# Side-chain changes in an antibody Fv directed at a DUF3168 domain-containing protein

The target is a DUF3168 domain-containing protein, with the sequence: MVHARTNIRRAFIDLLIGATDAGARIYDSRIYTLEKRSLPEIIVFSDHEEIITDTISWPRSQERSLRVSVECYVKSGNEVSSAVDNISAQVESLILASSNLGGICKDCRLEATDISLNNDGEQPVALASLVFAVLYRTLENSPEIIV

The starting antibody Fv is: VH: QVQLQESGPGLVAPSQSLSITCTVSGFSLTKYGVNWVRQPPGKGLEWLGMINYLGNKLYNSALKSRLSISKDNSKSQVFLKMNSLHTDDTARYYCARLINHSYDYWGQGTTVTVSS VL: DIVLTQSPASLSASVGETVTITCRASGNIEIPVAWYQQKQGKSPQLLVYYTDELADGVPSRFSGSGSGTQYSLKINSLQPDDFGSYYCQHSDDEFTFGGGTKLEIK

Here is the predicted structure of the unmutated complex.
């Protein structure tokens, strides 16, 4: 039985597989390449969740705002900035066209994009980190069930 | 309940084209991707390509020039077309639903024989 | 591209035995691996996804494991219904299957 956060990350991954320049290289944070990278690739993880408990009867209802980061790594010759912008546009369009991740959440919106460039070596590498806020609800005793 | 069912021509002559239809029920093609996999007689599984929920496609690079995948969401159907058939294309052809980097539901498959 | 090399190609075992099938990735990178069972004349069925997660309805005597370049499917206490072919599968640029392992009753 998996937490609702895991199901939300998997929904992002399933929406992106085969749909971007990263092809099928869309991974959960617990599965990533350590030594040899085939780029482009996308890594999806969650690192923060804010919770508001808004009823008093047991089990209490919780509104959750989950931060989901979609990290896009690209490697390109002399136009790595354009490559990272292209894959970012693909991700934004796909996630926002998904109608709240196929209806599993109340809201999904892009909050920030952070871009890092590394010009070390022959082919520059860029990272775009797209930060989404995902609004969903659980009952206090059932964190695996989105209500 | 989730089901996929392939329908194809059975026997096809070399150099002609193959068209197979995958009809799905129990889930929406607007929410799930579908993959095509084939299995030649007595041999292993070979991935052919996929179409995701938005209609984006990815193909086996060795076969890409001969493959076309499309779908009709309103009819719950996914289509595989392969041109310029060879006898080596004789196989059982499957469609399968993609989730979690894997194929959780498969059709029964349809056998296509490429022969004069 | 990552190539999956499955071993052994065939395996004979008795009911009640424990067997392990391996899948080696050609690159030194961790990848998500799925395992499928295919009985003679039937469609493949998903056993394991994300390397170690059992698909719904799969008995707990099946288990997947692995990291890096080495991945395994273990079957404890073989049953008569377990005979057939087993395939590993990965995703990278494309979706690729291992060559298969045929499991036969001794």
């Amino acid at each position: 039985m998996v937490h609702a956060r895991t199901n939300i990350r998997r929904a992002f991954i399933d929406l992106l597989i085969g749909a971007t320049d990263a092809g099928a290289r869309i991974y959960d944070s617990r599965i990533y390449t350590l030594e040899k990278r085939s780029l482009p690739e996308i890594i999806v993880f969650s690192d923060h969740e804010e919770i508001i408990t808004d009823t008093i009867s047991w089990p209490r209802s919780q509104e959750r705002s989950l931060r989901v980061s979609v990290e896009c790594y690209v490697k390109s010759g002399n136009e790595v900035s354009s490559a990272v912008d292209n894959i970012s546009a693909q991700v934004e369009s796909l996630i926002l066209a998904s109608s709240n991740l196929g209806g599993i959440c109340k809201d999904c919106r892009l909050e920030a994009t952070d871009i890092s460039l590394n010009n070390d070596g022959e082919q520059p590498v860029a990272l775009a980190s797209l930060v989404f806020a995902v609004l969903y609800r659980t009952l206090e005793n059932s964190p695996e069930i989105i209500v | 309940q989730v089901q996929l069912q392939e329908s194809g021509p059975g026997l096809v002559a070399p150099s002609q084209s193959l068209s197979i239809t995958c009809t799905v029920s129990g889930f929406s093609l607007t929410k799930y991707g579908v993959n095509w996999v084939r299995q030649p007689p007595g041999k292993g599984l070979e991935w052919l390509g996929m179409i995701n929920y938005l209609g984006n496609k990815l193909y086996n690079s060795a076969l890409k020039s001969r493959l076309s995948i499309s779908k009709d969401n309103s009819k719950s159907q996914v289509f595989l077309k392969m041109n310029s058939l060879h006898t080596d294309d004789t196989a059982r052809y499957y469609c399968a639903r993609l989730i979690n980097h894997s194929y959780d539901y498969w059709g029964q498959g349809t056998t296509v024989t490429v022969s004069s | 591209d990552i190539v999956l090399t499955q071993s052994p190609a065939s395996l004979s075992a008795s009911v009640g035995e424990t067997v392990t099938i391996t899948c080696r990735a050609s690159g030194n990178i961790e990848i998500p691996v799925a395992w499928y069972q295919q009985k003679q004349g039937k469609s493949p069925q998903l056993l394991v996804y994300y390397t170690d997660e059992l698909a719904d309805g799969v008995p707990s005597r099946f288990s997947g494991s692995g990291s890096g370049t080495q991945y395994s499917l273990k079957i404890n206490s073989l049953q008569p219904d377990d005979f057939g072919s087993y395939y590993c599968q990965h995703s990278d640029d494309e979706f690729t299957f291992g060559g298969g392992t045929k499991l036969e009753i001794k």

Every structure and every effect on binding described here is a computational prediction, not a measurement.

## CDR-H2, CDR-H3 and CDR-L1

The first trial introduces VH M50W/L58N into CDR-H2 (each chain is numbered sequentially). VH M50 rests against target loop residues I17 and G18, while VH L58 grazes target G18 and A24. The pair ranks far worse than the starting design, which remains the reference, the best design so far. The variant cannot be placed reliably on the target. A bulky tryptophan may crowd the loop, but the polar asparagine could also be responsible.

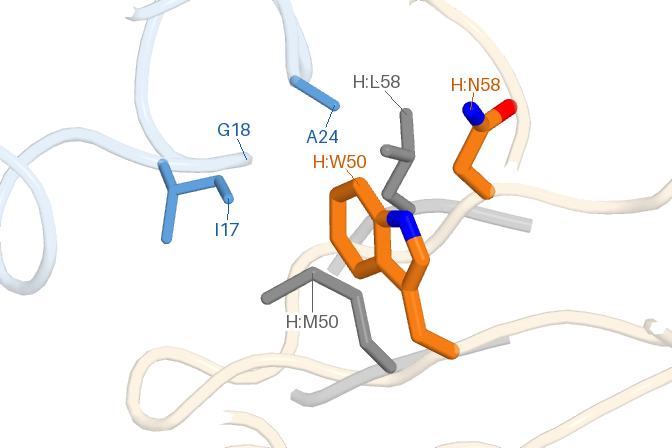
VH M50W/L58N beside target I17, G18 and A24, with old side chains in gray, new ones in orange and target residues in blue. Dashes in these pictures mark polar contacts in a single prediction; the text counts only contacts that most of the models share.

The second trial, VL P32Y, replaces a CDR-L1 proline that lies against the target strand residue Y27. The mutation is predicted to weaken binding. No dependable arrangement of the complex emerges, though the compact, rigid proline plausibly suits this site better than a large aromatic ring.

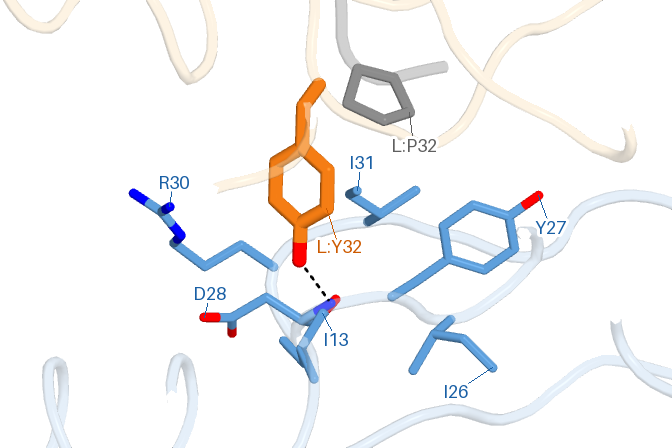
VL P32Y with target I26, Y27, D28 and their neighbours.

In the third trial, VH M50R/N100W changes the methionine beside target I17 and G18 together with a CDR-H3 asparagine whose backbone hydrogen-bonds to target D14. Predicted binding is much weaker, and the new contacts are uncertain. Either a charge beside a nonpolar residue or extra bulk against the target helix could be at fault.

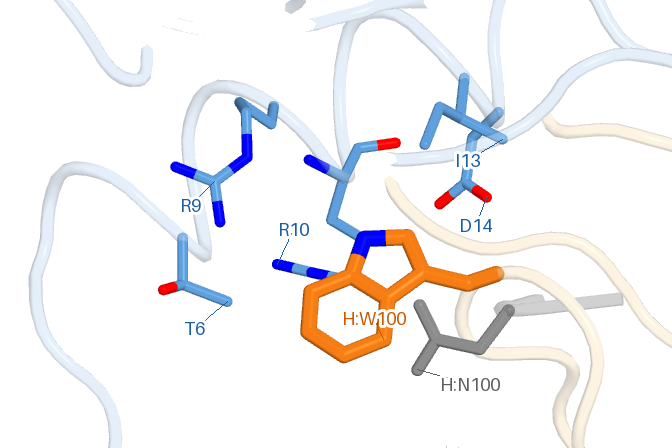
VH N100W near target R9, R10, I13 and D14.

The fourth trial combines VH I99N with VL E30M, at positions that only brush target D14 and Y32, respectively. The design ranks far worse and has no well-defined binding mode. Such light original contacts do not explain so large a loss.

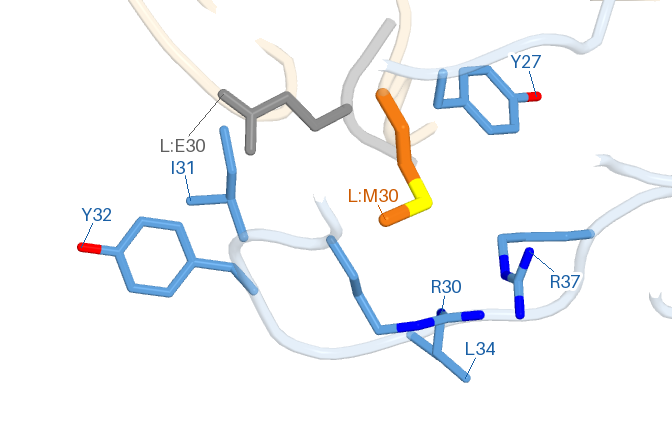
VL E30M among target Y27, R30, I31 and Y32.

## The surface between target R10 and Y27

The fifth trial makes VH H101F in CDR-H3. The histidine sits against target I13 and I17 and forms a hydrogen bond to the backbone of target I26. Its replacement is predicted to impair binding. The resulting geometry is unreliable, but a phenylalanine side chain cannot make that bond, which suggests that the ring's polar nitrogens matter.

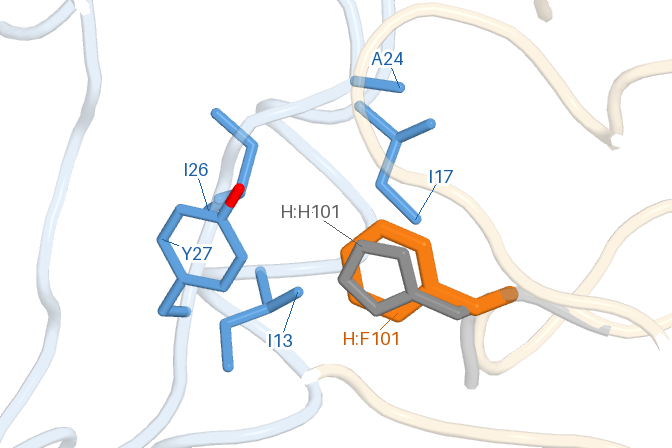
VH H101F surrounded by target I13, I17, A24, I26 and Y27.

VL Y50F/S91I, the sixth trial, alters a CDR-L2 tyrosine lying against target R10 and a CDR-L3 serine whose backbone hydrogen-bonds to target Y27. The pair is predicted to be harmful, and its contacts cannot be assigned with confidence. Loss of the tyrosine hydroxyl and crowding by the branched isoleucine are both possible causes.

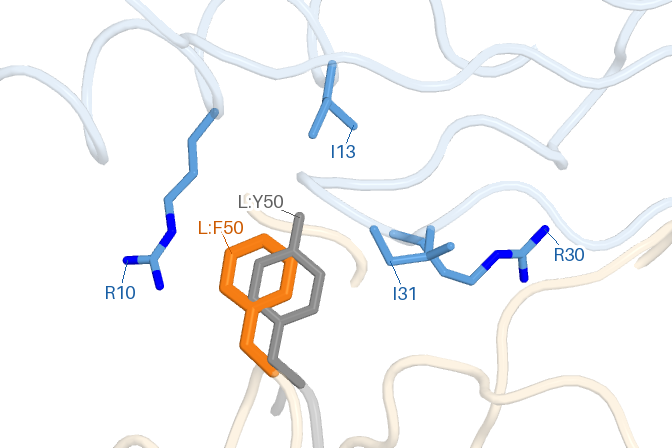
VL Y50F with target R10, I13, R30 and I31.

The seventh trial, VL P32F/Y50D, replaces the proline at target Y27 and the tyrosine at target R10. It ranks far worse than the reference, again without a trustworthy placement. Aspartate could in principle pair with arginine, but it gives up the broad face of the tyrosine, while phenylalanine may share the difficulty of VL P32Y.

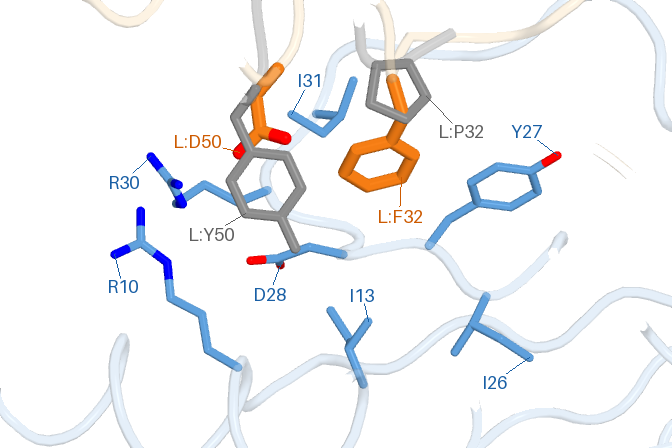
VL P32F/Y50D facing target R10, I13, Y27 and D28.

## The VH loops along the target helix

The eighth trial pairs VH Y53H with VL I31K. VH Y53 leans on target helix residue L15, whereas VL I31 has no persistent contact with the target. The combination is predicted to strengthen binding and becomes the reference. VH H53 still meets target L15, and VL K31 just reaches target Y27. Elsewhere, VH N52 gains a hydrogen bond to the backbone of target I17, VH M50 loses contact with target G18, and VL D92 loses its backbone hydrogen bond to target R25. This redistribution suggests a small, favorable shift in how the Fv sits, which cannot be credited to either mutation alone.

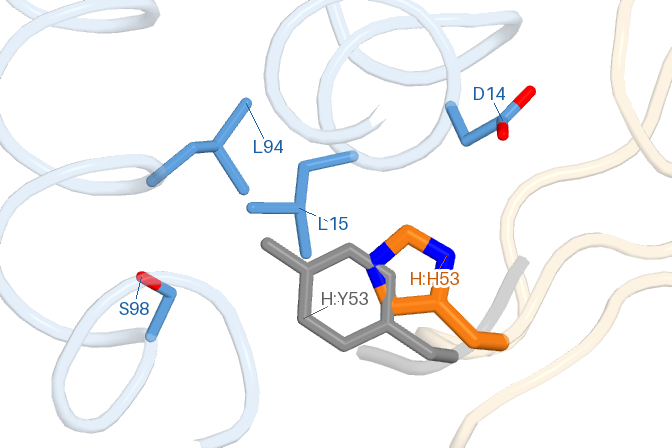
VH Y53H beside target D14, L15, L94 and S98.

In the ninth trial, VH I99V shortens a CDR-H3 residue in marginal contact with target D14. Predicted binding is weaker. Valine keeps the same faint contact, so the interface offers no explanation; the smaller side chain may support its own loop less well.

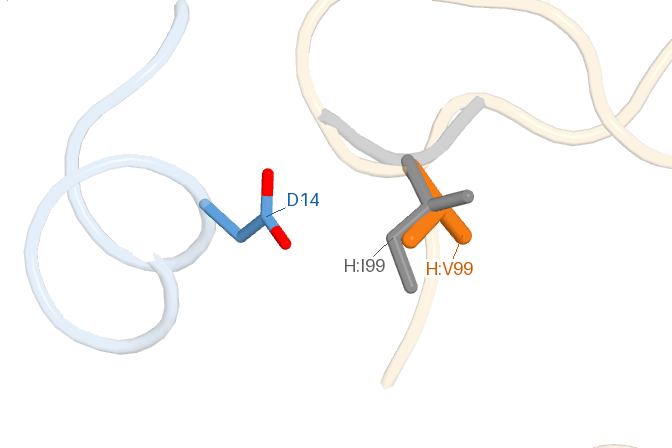
VH I99V next to target D14.

The tenth trial, VH I99L/N100H, changes that isoleucine and the adjacent asparagine, whose backbone bonds to target D14. The design ranks better, and both mutations are carried forward. VH L99 remains marginal, while VH H100 keeps the backbone bond, adds a side-chain hydrogen bond to target D14 and settles against target R10. These contacts offer a plausible reason for the gain, although neither mutation is tested alone. Leucine, unlike valine or asparagine, also preserves the nonpolar bulk of isoleucine.

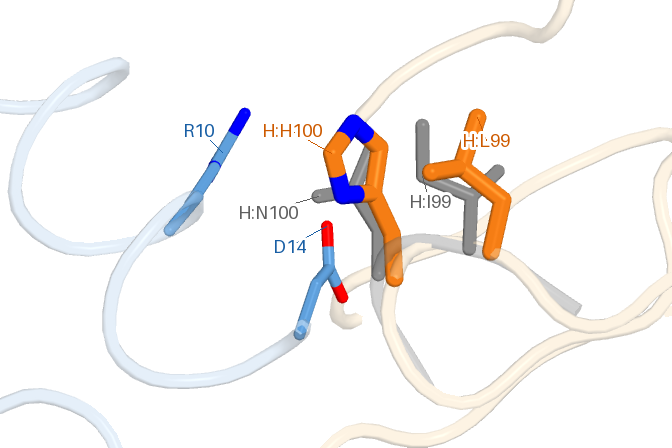
VH I99L/N100H with target R10 and D14.

## CDR-L1 opposite target Y27 and Y32

The eleventh trial applies VL P32Y to the updated reference, in which the proline still rests on target Y27. Here the mutation is predicted to weaken binding greatly. The tyrosine contacts target Y27 and D28 and hydrogen-bonds to the backbone of the latter. VL D92 gains a backbone bond with target A24 and VL D93 comes against target R25, while VL K31 loses its contact with target Y27. The added contacts do not account for the outcome. Since every aromatic substitution here accompanies a loss, proline may be holding the loop in a suitable shape.

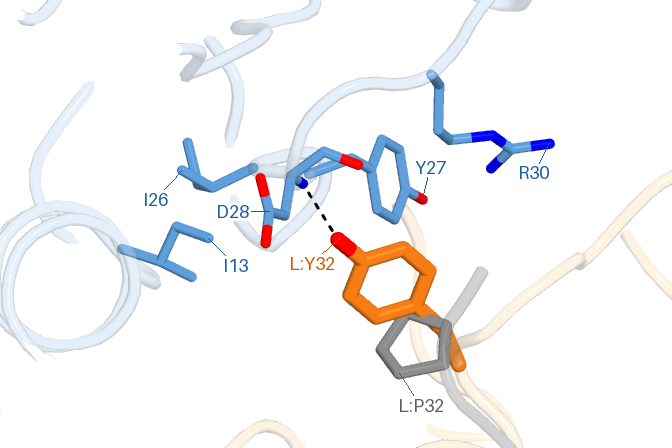
VL P32Y near target I26, Y27, D28 and R30.

The twelfth trial is VL E30W/K31S. In the reference, the glutamate lies against target Y32 and the lysine against target Y27. The pair is predicted to impair binding. Tryptophan meets target Y27 instead of Y32, and serine only skims Y27. VH H101 loses its contact with target Y27 and its bond to target I26, and VH N52 its bond to target I17. New contacts, from VH N52 to target G18 and A19 and from VH L98 to target I17, apparently fail to compensate for the lost hydrogen bonds.

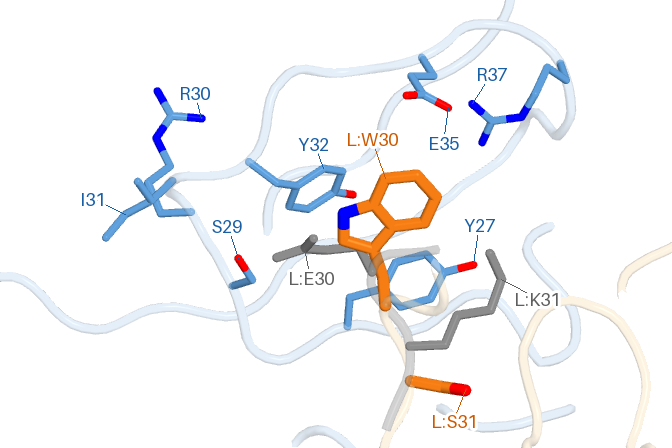
VL E30W/K31S with target Y27, S29, R30 and Y32.

## The margins of CDR-H2, CDR-L1 and CDR-L3

The thirteenth trial, VH L54V, trims a leucine that touches target helix residue L94. The mutation is predicted to be harmless but brings no clear gain, so the reference stands. Valine keeps the contact, suggesting that either aliphatic side chain suffices.

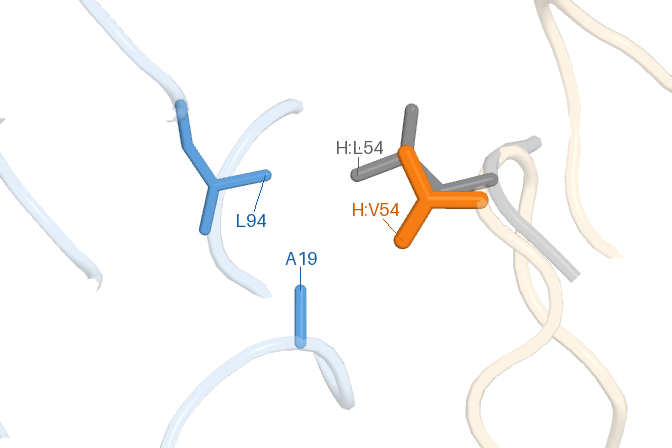
VH L54V beside target A19 and L94.

In the fourteenth trial, VL E30G removes the side chain that meets target Y32. The design ranks about the same and is not retained. Glycine makes no lasting contact, so this interaction probably contributes little overall.

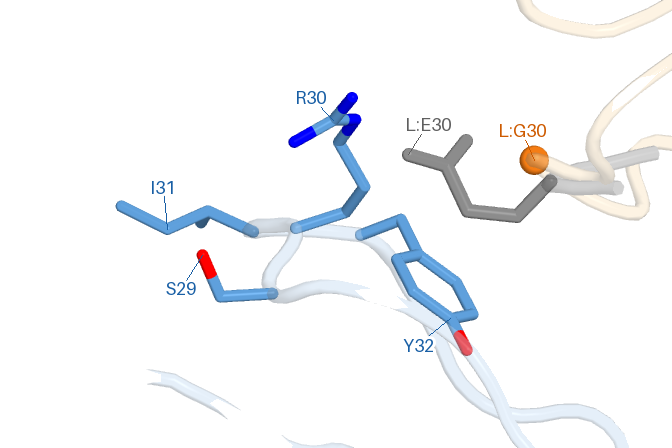
VL E30G near target S29, R30, I31 and Y32.

The fifteenth trial, VL E94G, replaces a CDR-L3 glutamate with no consistent target contact. It is predicted to improve binding and joins the reference. Glycine lightly touches target A24, which hardly explains the gain. Greater backbone freedom, or less negative charge beside VL D92 and D93, may help the loop fit.

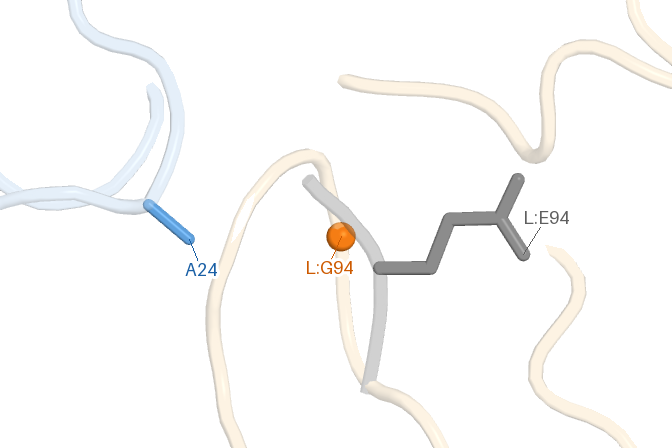
VL E94G next to target A24.

## The interface as a whole

The best design carries VH Y53H/I99L/N100H and VL I31K/E94G. It ranks far better than the starting Fv, and its interface is predicted with confidence.

Its sequence is: VH: QVQLQESGPGLVAPSQSLSITCTVSGFSLTKYGVNWVRQPPGKGLEWLGMINHLGNKLYNSALKSRLSISKDNSKSQVFLKMNSLHTDDTARYYCARLLHHSYDYWGQGTTVTVSS VL: DIVLTQSPASLSASVGETVTITCRASGNIEKPVAWYQQKQGKSPQLLVYYTDELADGVPSRFSGSGSGTQYSLKINSLQPDDFGSYYCQHSDDGFTFGGGTKLEIK

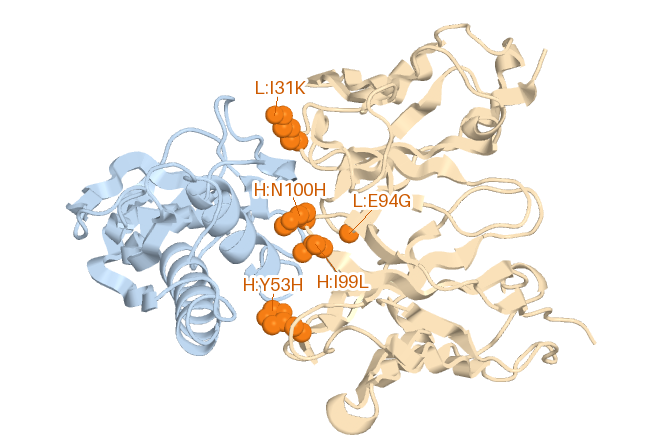
The final complex, with the target in pale blue, the binder in pale orange and side chains that differ from the start as orange spheres.

The predictions favor polar rings in CDR-H3: VH H100 engages target R10 and D14, and VH H101 lies against target I17 and Y27 while bonding to the I26 backbone. Beside them, VH position 99 appears to prefer a leucine-sized aliphatic residue. CDR-H2 supplies largely nonpolar contacts, with VH M50, H53, L54 and L58 meeting target I17, L15, L94 and A24, respectively, reinforced by the hydrogen bond from VH N52 to target I17.

In VL, the favored design keeps the small P32 and S91 at target Y27, and F95 at target A24. Acidic residues form salt bridges to the target's arginines: VL E53 to R10, alongside the ring of VL Y50, and VL D92 and D93 to R25, although these acids are never varied. VL position 94 favors glycine over glutamate, while VL E30 and VH L54 tolerate smaller replacements.

The predictions argue against an aromatic residue at VL position 32, even one that adds contacts, against phenylalanine at VH position 101, and against valine at VH position 99. Less certainly, because the evidence comes from paired mutations, they also disfavor bulky or charged replacements for VH M50 and the loss of VL Y50.